Antibody Fv variants against YohF

The starting design was an antibody Fv of 238 residues, modelled against protein YohF from Gammaproteobacteria. It sat across a surface of helices, strand residues and loops, with both chains in contact.

Starting design: VH: QVQLVESGGGVVRPGRSLRLSCAASGFTFSDYIMNWVRQAPGKGLEWVAYILLDGDRKYYRDSVKGRFTISRDDSKNTLYLQMNSLRTEDTAVYYCARVPDNDRRRRRRRLALDVWGLGTTVTVSS VL: DIVMTQSPLSLSVTPGEPASISCRSSQSLDGSIGDKYLDWYLQKPGHSPQLLIYLASNRASGVPDRFSGSGSGTEYTLKISRVEAEDVGVYYCMQTRNVRFTFGQGTKLEIK

Target, possibly a single domain of the protein: MTKVAIVTASDSGIGKTTALMLAERGFDIGVTWHSDEQGARDTCREVEAQGRRAEAIHLDLSTLPQGAQAIETLIARFGRLDVLVNNAGAMTKSALPGYAI

Predicted complex (target, then binder):
Amino acid sequence: MTKVAIVTASDSGIGKTTALMLAERGFDIGVTWHSDEQGARDTCREVEAQGRRAEAIHLDLSTLPQGAQAIETLIARFGRLDVLVNNAGAMTKSALPGYAI
Amino acid sequence: QVQLVESGGGVVRPGRSLRLSCAASGFTFSDYIMNWVRQAPGKGLEWVAYILLDGDRKYYRDSVKGRFTISRDDSKNTLYLQMNSLRTEDTAVYYCARVPDNDRRRRRRRLALDVWGLGTTVTVSS
Amino acid sequence: DIVMTQSPLSLSVTPGEPASISCRSSQSLDGSIGDKYLDWYLQKPGHSPQLLIYLASNRASGVPDRFSGSGSGTEYTLKISRVEAEDVGVYYCMQTRNVRFTFGQGTKLEIK
Repeated sequence: MTKVAIVTASDSGIGKTTALMLAERGFDIGVTWHSDEQGARDTCREVEAQGRRAEAIHLDLSTLPQGAQAIETLIARFGRLDVLVNNAGAMTKSALPGYAI
Repeated sequence: QVQLVESGGGVVRPGRSLRLSCAASGFTFSDYIMNWVRQAPGKGLEWVAYILLDGDRKYYRDSVKGRFTISRDDSKNTLYLQMNSLRTEDTAVYYCARVPDNDRRRRRRRLALDVWGLGTTVTVSS
Repeated sequence: DIVMTQSPLSLSVTPGEPASISCRSSQSLDGSIGDKYLDWYLQKPGHSPQLLIYLASNRASGVPDRFSGSGSGTEYTLKISRVEAEDVGVYYCMQTRNVRFTFGQGTKLEIK
């Protein structure tokens, strides 16, 4: 079974790099974005170019905990979650209850 | 042959419990998201619950939350629905249904229900 | 929860003629990368439901090409190019955009 990682704010920057490194390690990748939907699509395309699956979803961390429903939706679309990398909102664990690295 | 066979339906009074089972064969059960869907007599389809691959993440329609528990035993290829505190409005045919989880052609993750059982009937009446 | 509304609720069709069934959602079913989380099912009389269309426009295995799906946002359509006697039954749309799935109320198709 292919493992699944979700990397928040992986439309660009460190989040994108982390997503691509996890894809190189054989993970299917869940991507989130807030304002740069095209960046998220580009991350998904690059993950898919490595032979892995990708899905993207809008996540506005200012709406948490209600916004955490986006994470639950991604998990359901993959059917599992093995790793959650919280790149968005940095050190705020309480903003994503039940999701930890 | 991919197959789902439900059992455990029956006639019970309100407030009682039933446990439904769904026996799966012809596919690797542990790879699939599984669902319960019900249909009251003469009515439409109503989604009840689904369970993810880890057996821990579970989602319910509001009207059954706290009364029904979905579970899976991957070693027995069996899906369960424990139905407690049954009400007359729970009267229905209960179907188990499978989500295709592994699309090796790089398709987007679909949550459609591609295989359905024949259903088991639950009647809750006084 | 996302409310799914089908129209018409019933329709009678002369064999060989086209049919069209609409499904409207209370919220957009669009995903961020272009997927549309709307599926169609047929329940023939006396049978379990069967999948026809997934992700708005993709035919399931074994479904004849006279069935097609389209739509986006909050409006979706199932079309049958030429209705056959075996197409009778109740058609349901279902959304999987959110974690709690919901069906439309169903559209009964009959032969005139």

Binder residues carry H: for the heavy chain or L: for the light chain, and unprefixed residues belong to the target. Numbering is sequential along each chain and follows no antibody scheme. Every structure and every change in binding was computed, and none was measured.

In the starting model, H:L52 of CDR-H2 lay against I75, A76 and G79, where a target helix ran into a loop, and H:L53 made a backbone hydrogen bond with G79. From CDR-H1, H:I33 also touched G79 and H:D31 touched M1. H:R57, H:Y59 and L:V99 gathered around E72. In CDR-H3, H:R108 formed a salt bridge with E48, while H:R109 and H:L111 rested on R77. CDR-L1 faced the strands, with L:S32 at W33 and A56, L:I33 at E55, and L:Y37 hydrogen bonded to E55 and R77. This design was the first reference, meaning the best design so far, from which each variant was made and against which it was judged.

1. H:D31→L + H:R109→F reduced predicted binding. In the reference, H:D31 touched M1, while H:R109 lay against R77 and F78 and hydrogen bonded to the R77 backbone. The replacements exchanged charged side chains for hydrophobic ones, but the variant could not be placed reliably on the target. There were thus no new contacts to interpret, and neither replacement could be blamed alone. The starting design remained the reference.

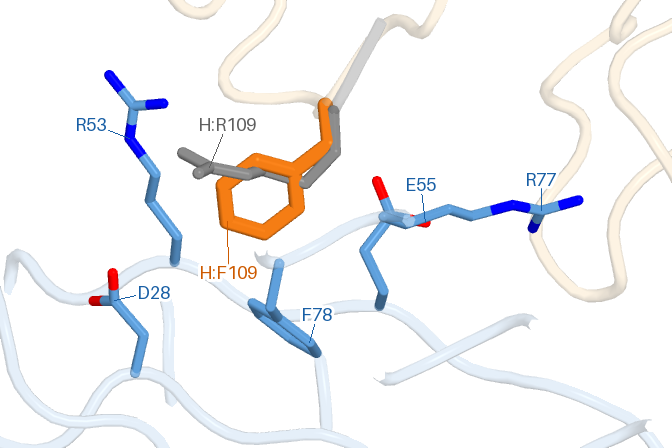
H:R109→F beside R53, E55, R77 and F78, with the old side chain in gray, the new one in orange and target residues in blue. Throughout, dashed lines are the polar contacts of just the one model drawn; a bond that most other predictions lack is treated as absent in the text.

2. H:R109→S was predicted to be beneficial. The arginine in CDR-H3 had held its positive charge close to that of R53. Serine removed this pairing, kept the hydrogen bond to the R77 backbone and bonded to E55 through its own backbone, although it no longer reached F78. Elsewhere H:L111 gained contact with A76, while L:S32 lost its packing against W33 and L:I33 lost E55. Relief of charge repulsion by a small residue still able to hydrogen bond was a likely explanation. The variant became the reference.

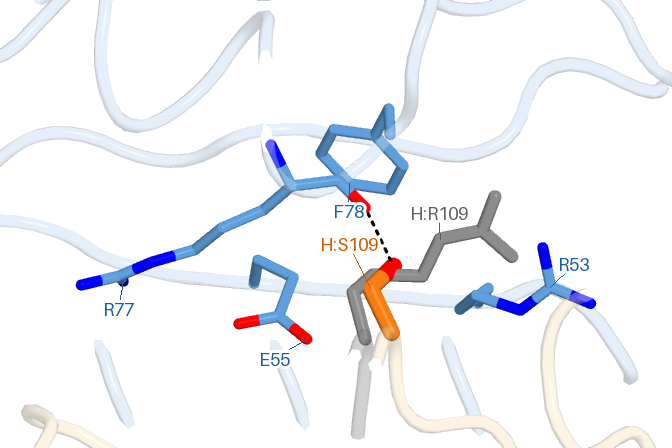
H:R109→S among target residues R53, E55, R77 and F78.

3. With L:Y37→D, predicted binding was reduced. The CDR-L1 tyrosine had hydrogen bonded to E55 and R77 and rested against R77. Aspartate made a salt bridge with R77 but gave up the packing and the link to E55. Neither this bridge nor a regained one between H:R57 and E72 compensated, perhaps because a short acid was poorly suited to a site that included the acidic E55. Tyrosine was retained.

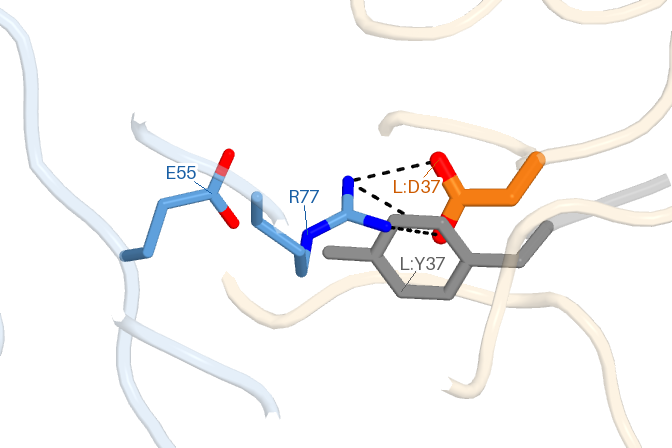
L:Y37→D next to target residues E55 and R77.

4. L:I33→L improved predicted binding. In the current reference, this CDR-L1 isoleucine touched R41 and C44 on a target helix. Leucine kept those contacts and extended to E55 and A56 on the adjacent strand, although the backbone of L:R97 lost a hydrogen bond to R77. The two side chains are isomers, so the gain probably came from shape, with leucine's more distant branch fitting better between helix and strand. The replacement was carried forward.

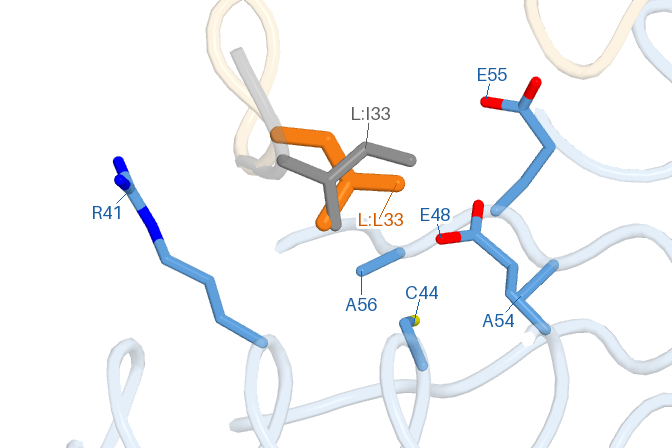
L:I33→L with target residues R41, C44, E55 and A56.

5. Together, H:Y59→K + H:L111→Y were predicted to be beneficial. In CDR-H2, lysine formed a salt bridge with E72 in place of the tyrosine's hydrogen bond and packing. In CDR-H3, the new tyrosine lay against A76, whereas leucine had also touched R77. CDR-L3 gained backbone hydrogen bonds, from L:R97 to R77 and from L:V99 to Q69 and T73, while H:R57 lost contact with I75. Charge pairing and better seating along the helix may both have helped, but the share of each replacement was not separated. Both entered the reference.

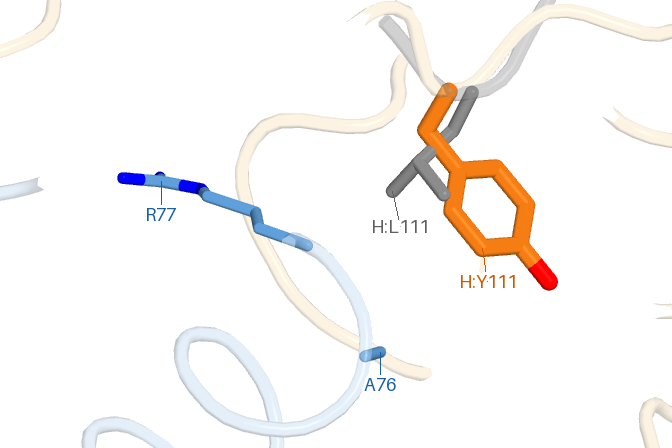
H:L111→Y beside target residues A76 and R77.

6. H:Y111→W greatly reduced predicted binding. Tryptophan kept the contact with A76, hydrogen bonded to its backbone and also touched R77, so the contacts did not explain the loss. The larger ring may have been hard to accommodate in the loop. The reference kept H:Y111.

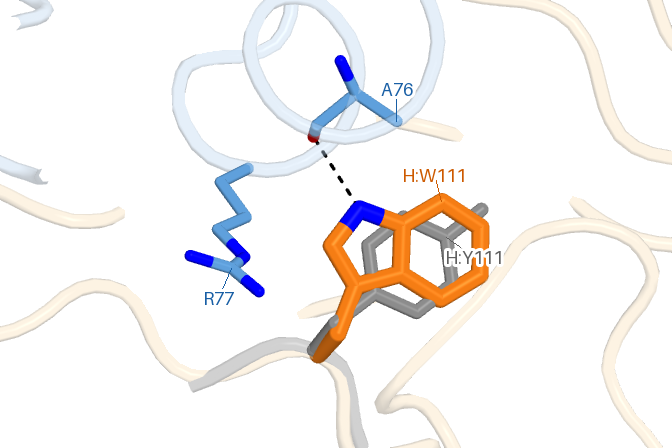
H:Y111→W with A76 and R77 of the target.

7. L:N98→T left predicted binding essentially unchanged. Asparagine at this CDR-L3 position rested against Q69, and threonine did the same. One small polar side chain apparently served as well as the other, and the replacement was not adopted.

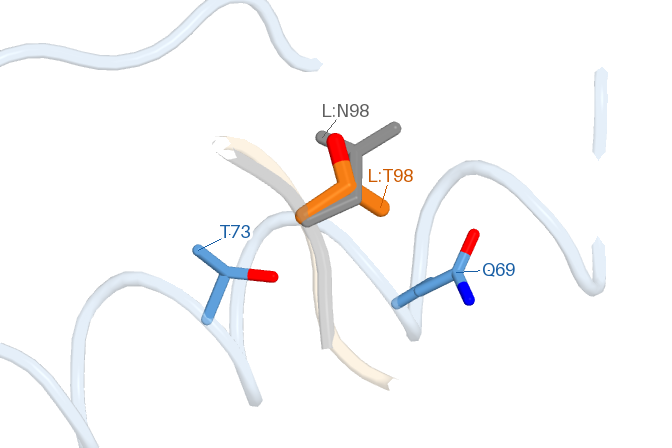
L:N98→T near target residues Q69 and T73.

8. L:N98→S was predicted to be about neutral. Serine lost the contact with Q69 and only grazed T73. The neighbouring L:V99 picked up packing against Q69, and L:S32 lost its contact with A56. Taken with the previous variant, this suggested that the side chain of L:N98 contributed little that was specific to asparagine. The reference stayed as it was.

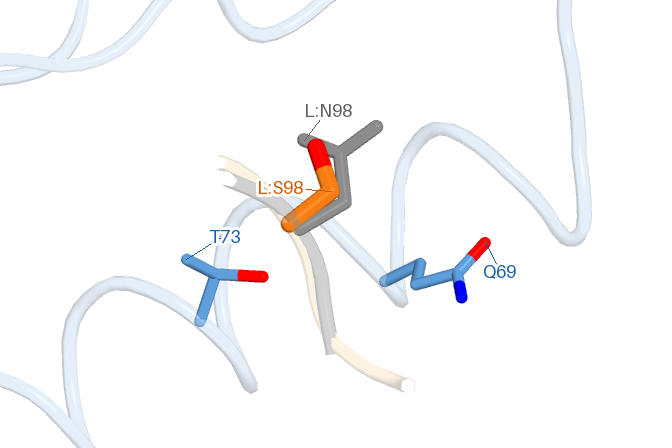
L:N98→S shown with Q69 and T73 of the target.

9. For L:L33→V, predicted binding was reduced. Leucine had spanned R41, C44, E55 and A56, but valine reached only C44. Valine branches next to the backbone, as isoleucine does, and is a carbon smaller, so it probably lacked the reach to join helix and strand. Leucine was kept.

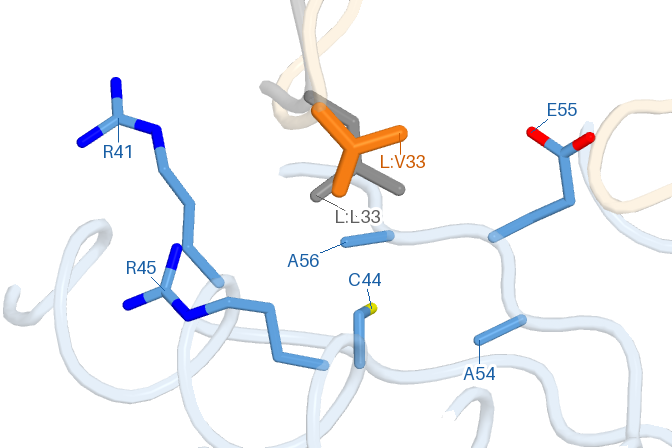
L:L33→V among target residues R41, C44, E55 and A56.

10. L:V99→L was predicted to be strongly deleterious. Valine had sat against T73, with its backbone hydrogen bonded to Q69 and T73. Leucine lost these interactions and lay against A76, about a turn farther along the helix. The salt bridge from H:R108 to E48 also disappeared, suggesting that the longer side chain had disturbed the seating of the Fv beyond CDR-L3. The variant was set aside.

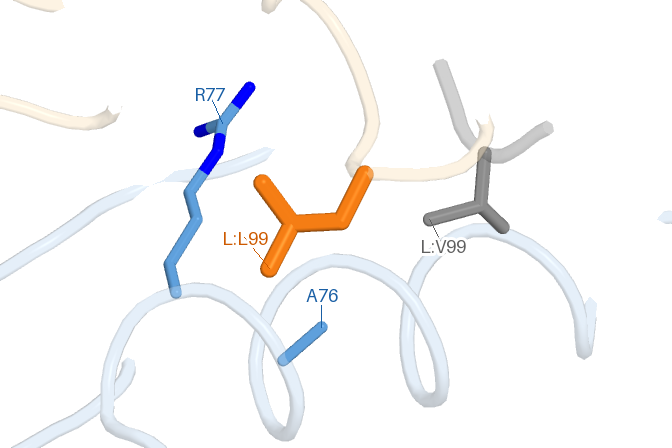
L:V99→L near target residues A76 and R77, with the old binder laid onto the new pose.

11. Combining L:L33→V + L:Y37→D greatly reduced predicted binding. In the reference these CDR-L1 positions supplied the packing between helix and strand and the hydrogen bonds to E55 and R77. No dependable arrangement of the complex emerged, so new contacts could not be read. Each replacement had been deleterious alone, and weakening both positions plausibly left the loop without an anchor. Neither was carried forward.

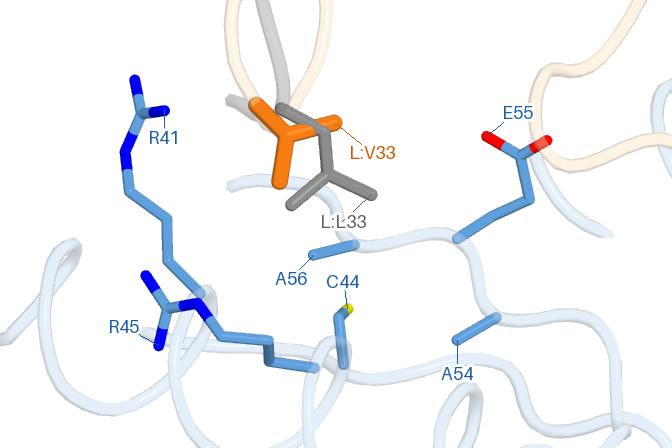
The L:L33→V replacement of this pair, with target residues R41, C44, E55 and A56.

12. H:L53→Q + H:K59→F was predicted to be strongly deleterious. H:L53 had lain against G79 and bonded to it backbone to backbone, while H:K59 had paired with E72. Phenylalanine could not form that salt bridge, whereas glutamine could in principle have kept the backbone bond. The position of the variant on the target was too uncertain to check this or to divide the loss between the replacements. The reference was retained.

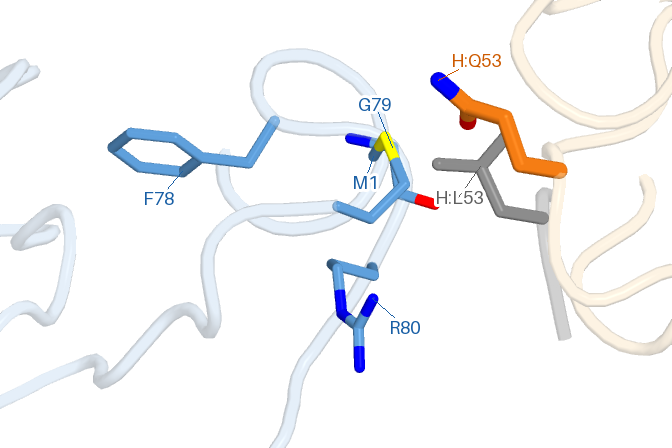
H:L53→Q beside target residues M1, F78, G79 and R80.

13. L:L33→W reduced predicted binding by a large margin. Tryptophan still touched R41 and C44 but lost E55 and A56, and the adjacent L:S32 lost its hydrogen bond and packing with E37. The rigid ring was probably too bulky to settle where leucine had, and may have displaced its neighbour. Leucine again stayed.

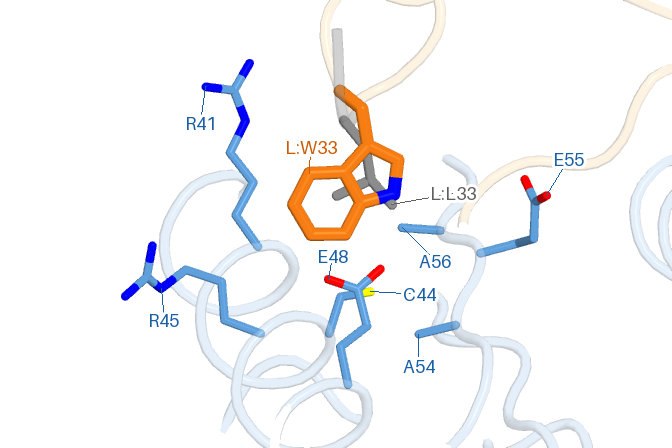
L:L33→W with R41, C44, E55 and A56 of the target.

14. With L:S32→T + L:V99→N, predicted binding was improved. Threonine kept the hydrogen bond to W33, the backbone bond to R41 and the contact with A56, and it added packing against W33 while giving up E37. Asparagine kept valine's packing and backbone bond at T73. It lost the backbone bond to Q69, but its amide hydrogen bonded to Q69 and E72. The extra methyl group beside an aromatic ring, the amide on a polar helix face, or both could have produced the gain. The pair was carried forward.

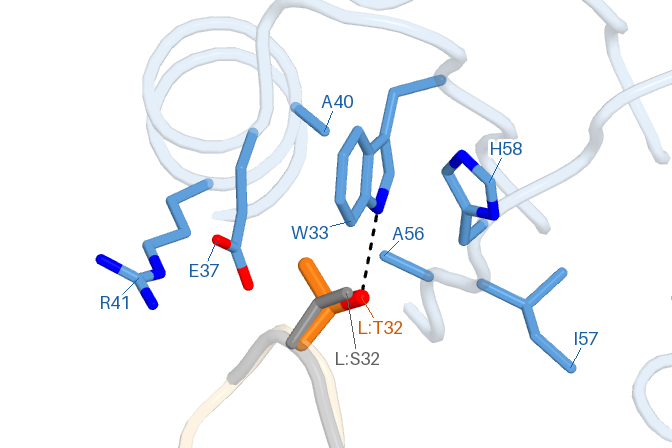
L:S32→T among target residues W33, E37, R41 and A56.

15. H:L52→Y was predicted to be strongly deleterious. The CDR-H2 leucine had covered the nonpolar patch formed by I75, A76 and G79. The tyrosine variant gave no trustworthy model of the complex, so a poor fit of the larger ring and its hydroxyl remained only an inference. The replacement was rejected.

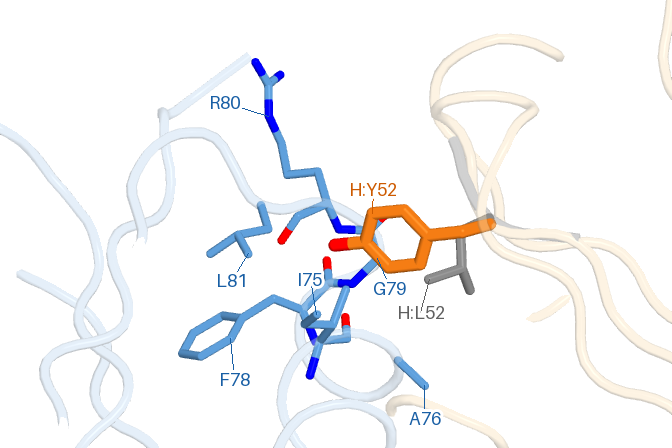
H:L52→Y near target residues I75, A76 and G79, with the variant laid onto the earlier design's pose.

The best design overall was variant 14, which differed from the start by H:Y59→K + H:R109→S + H:L111→Y + L:S32→T + L:I33→L + L:V99→N. Its predicted binding was greatly improved over the starting design, and its interface was modelled with confidence.

Final design: VH: QVQLVESGGGVVRPGRSLRLSCAASGFTFSDYIMNWVRQAPGKGLEWVAYILLDGDRKKYRDSVKGRFTISRDDSKNTLYLQMNSLRTEDTAVYYCARVPDNDRRRRRSRYALDVWGLGTTVTVSS VL: DIVMTQSPLSLSVTPGEPASISCRSSQSLDGTLGDKYLDWYLQKPGHSPQLLIYLASNRASGVPDRFSGSGSGTEYTLKISRVEAEDVGVYYCMQTRNNRFTFGQGTKLEIK

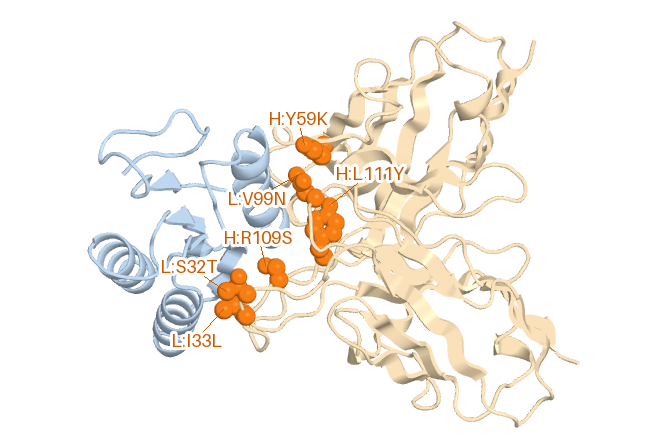
The whole final complex, with the target in pale blue, the binder in pale orange and the side chains that differ from the start as orange spheres.

Against this target, the predictions favored medium aliphatic side chains at the main packing sites: H:L52 on I75, A76 and G79, and L:L33 between R41 and C44 on one side and E55 and A56 on the other. Around the mixed charges of R53, E55 and R77, they favored neutral hydrogen bonding residues, namely the small H:S109 and the aromatic L:Y37. Along the helix from Q69 to A76, the favored design paired H:K59 with E72, offered the amide of L:N99 to Q69 and E72, and rested H:Y111 on A76, while L:T32 met W33 on a strand. Those four residues were introduced only in pairs, so their individual value was less certain. The backbone bond from H:L53 to G79 and the salt bridge from H:R108 to E48 were present in both the first and final designs, and L:N98 tolerated other small polar residues.

The predictions disfavored arginine in place of H:S109, near R53, an acid in place of L:Y37, near E55, and side chains branched next to the backbone in place of L:L33. Among single replacements, they argued most strongly for avoiding added bulk: tyrosine for H:L52, tryptophan for H:Y111 or L:L33, and leucine for the original L:V99.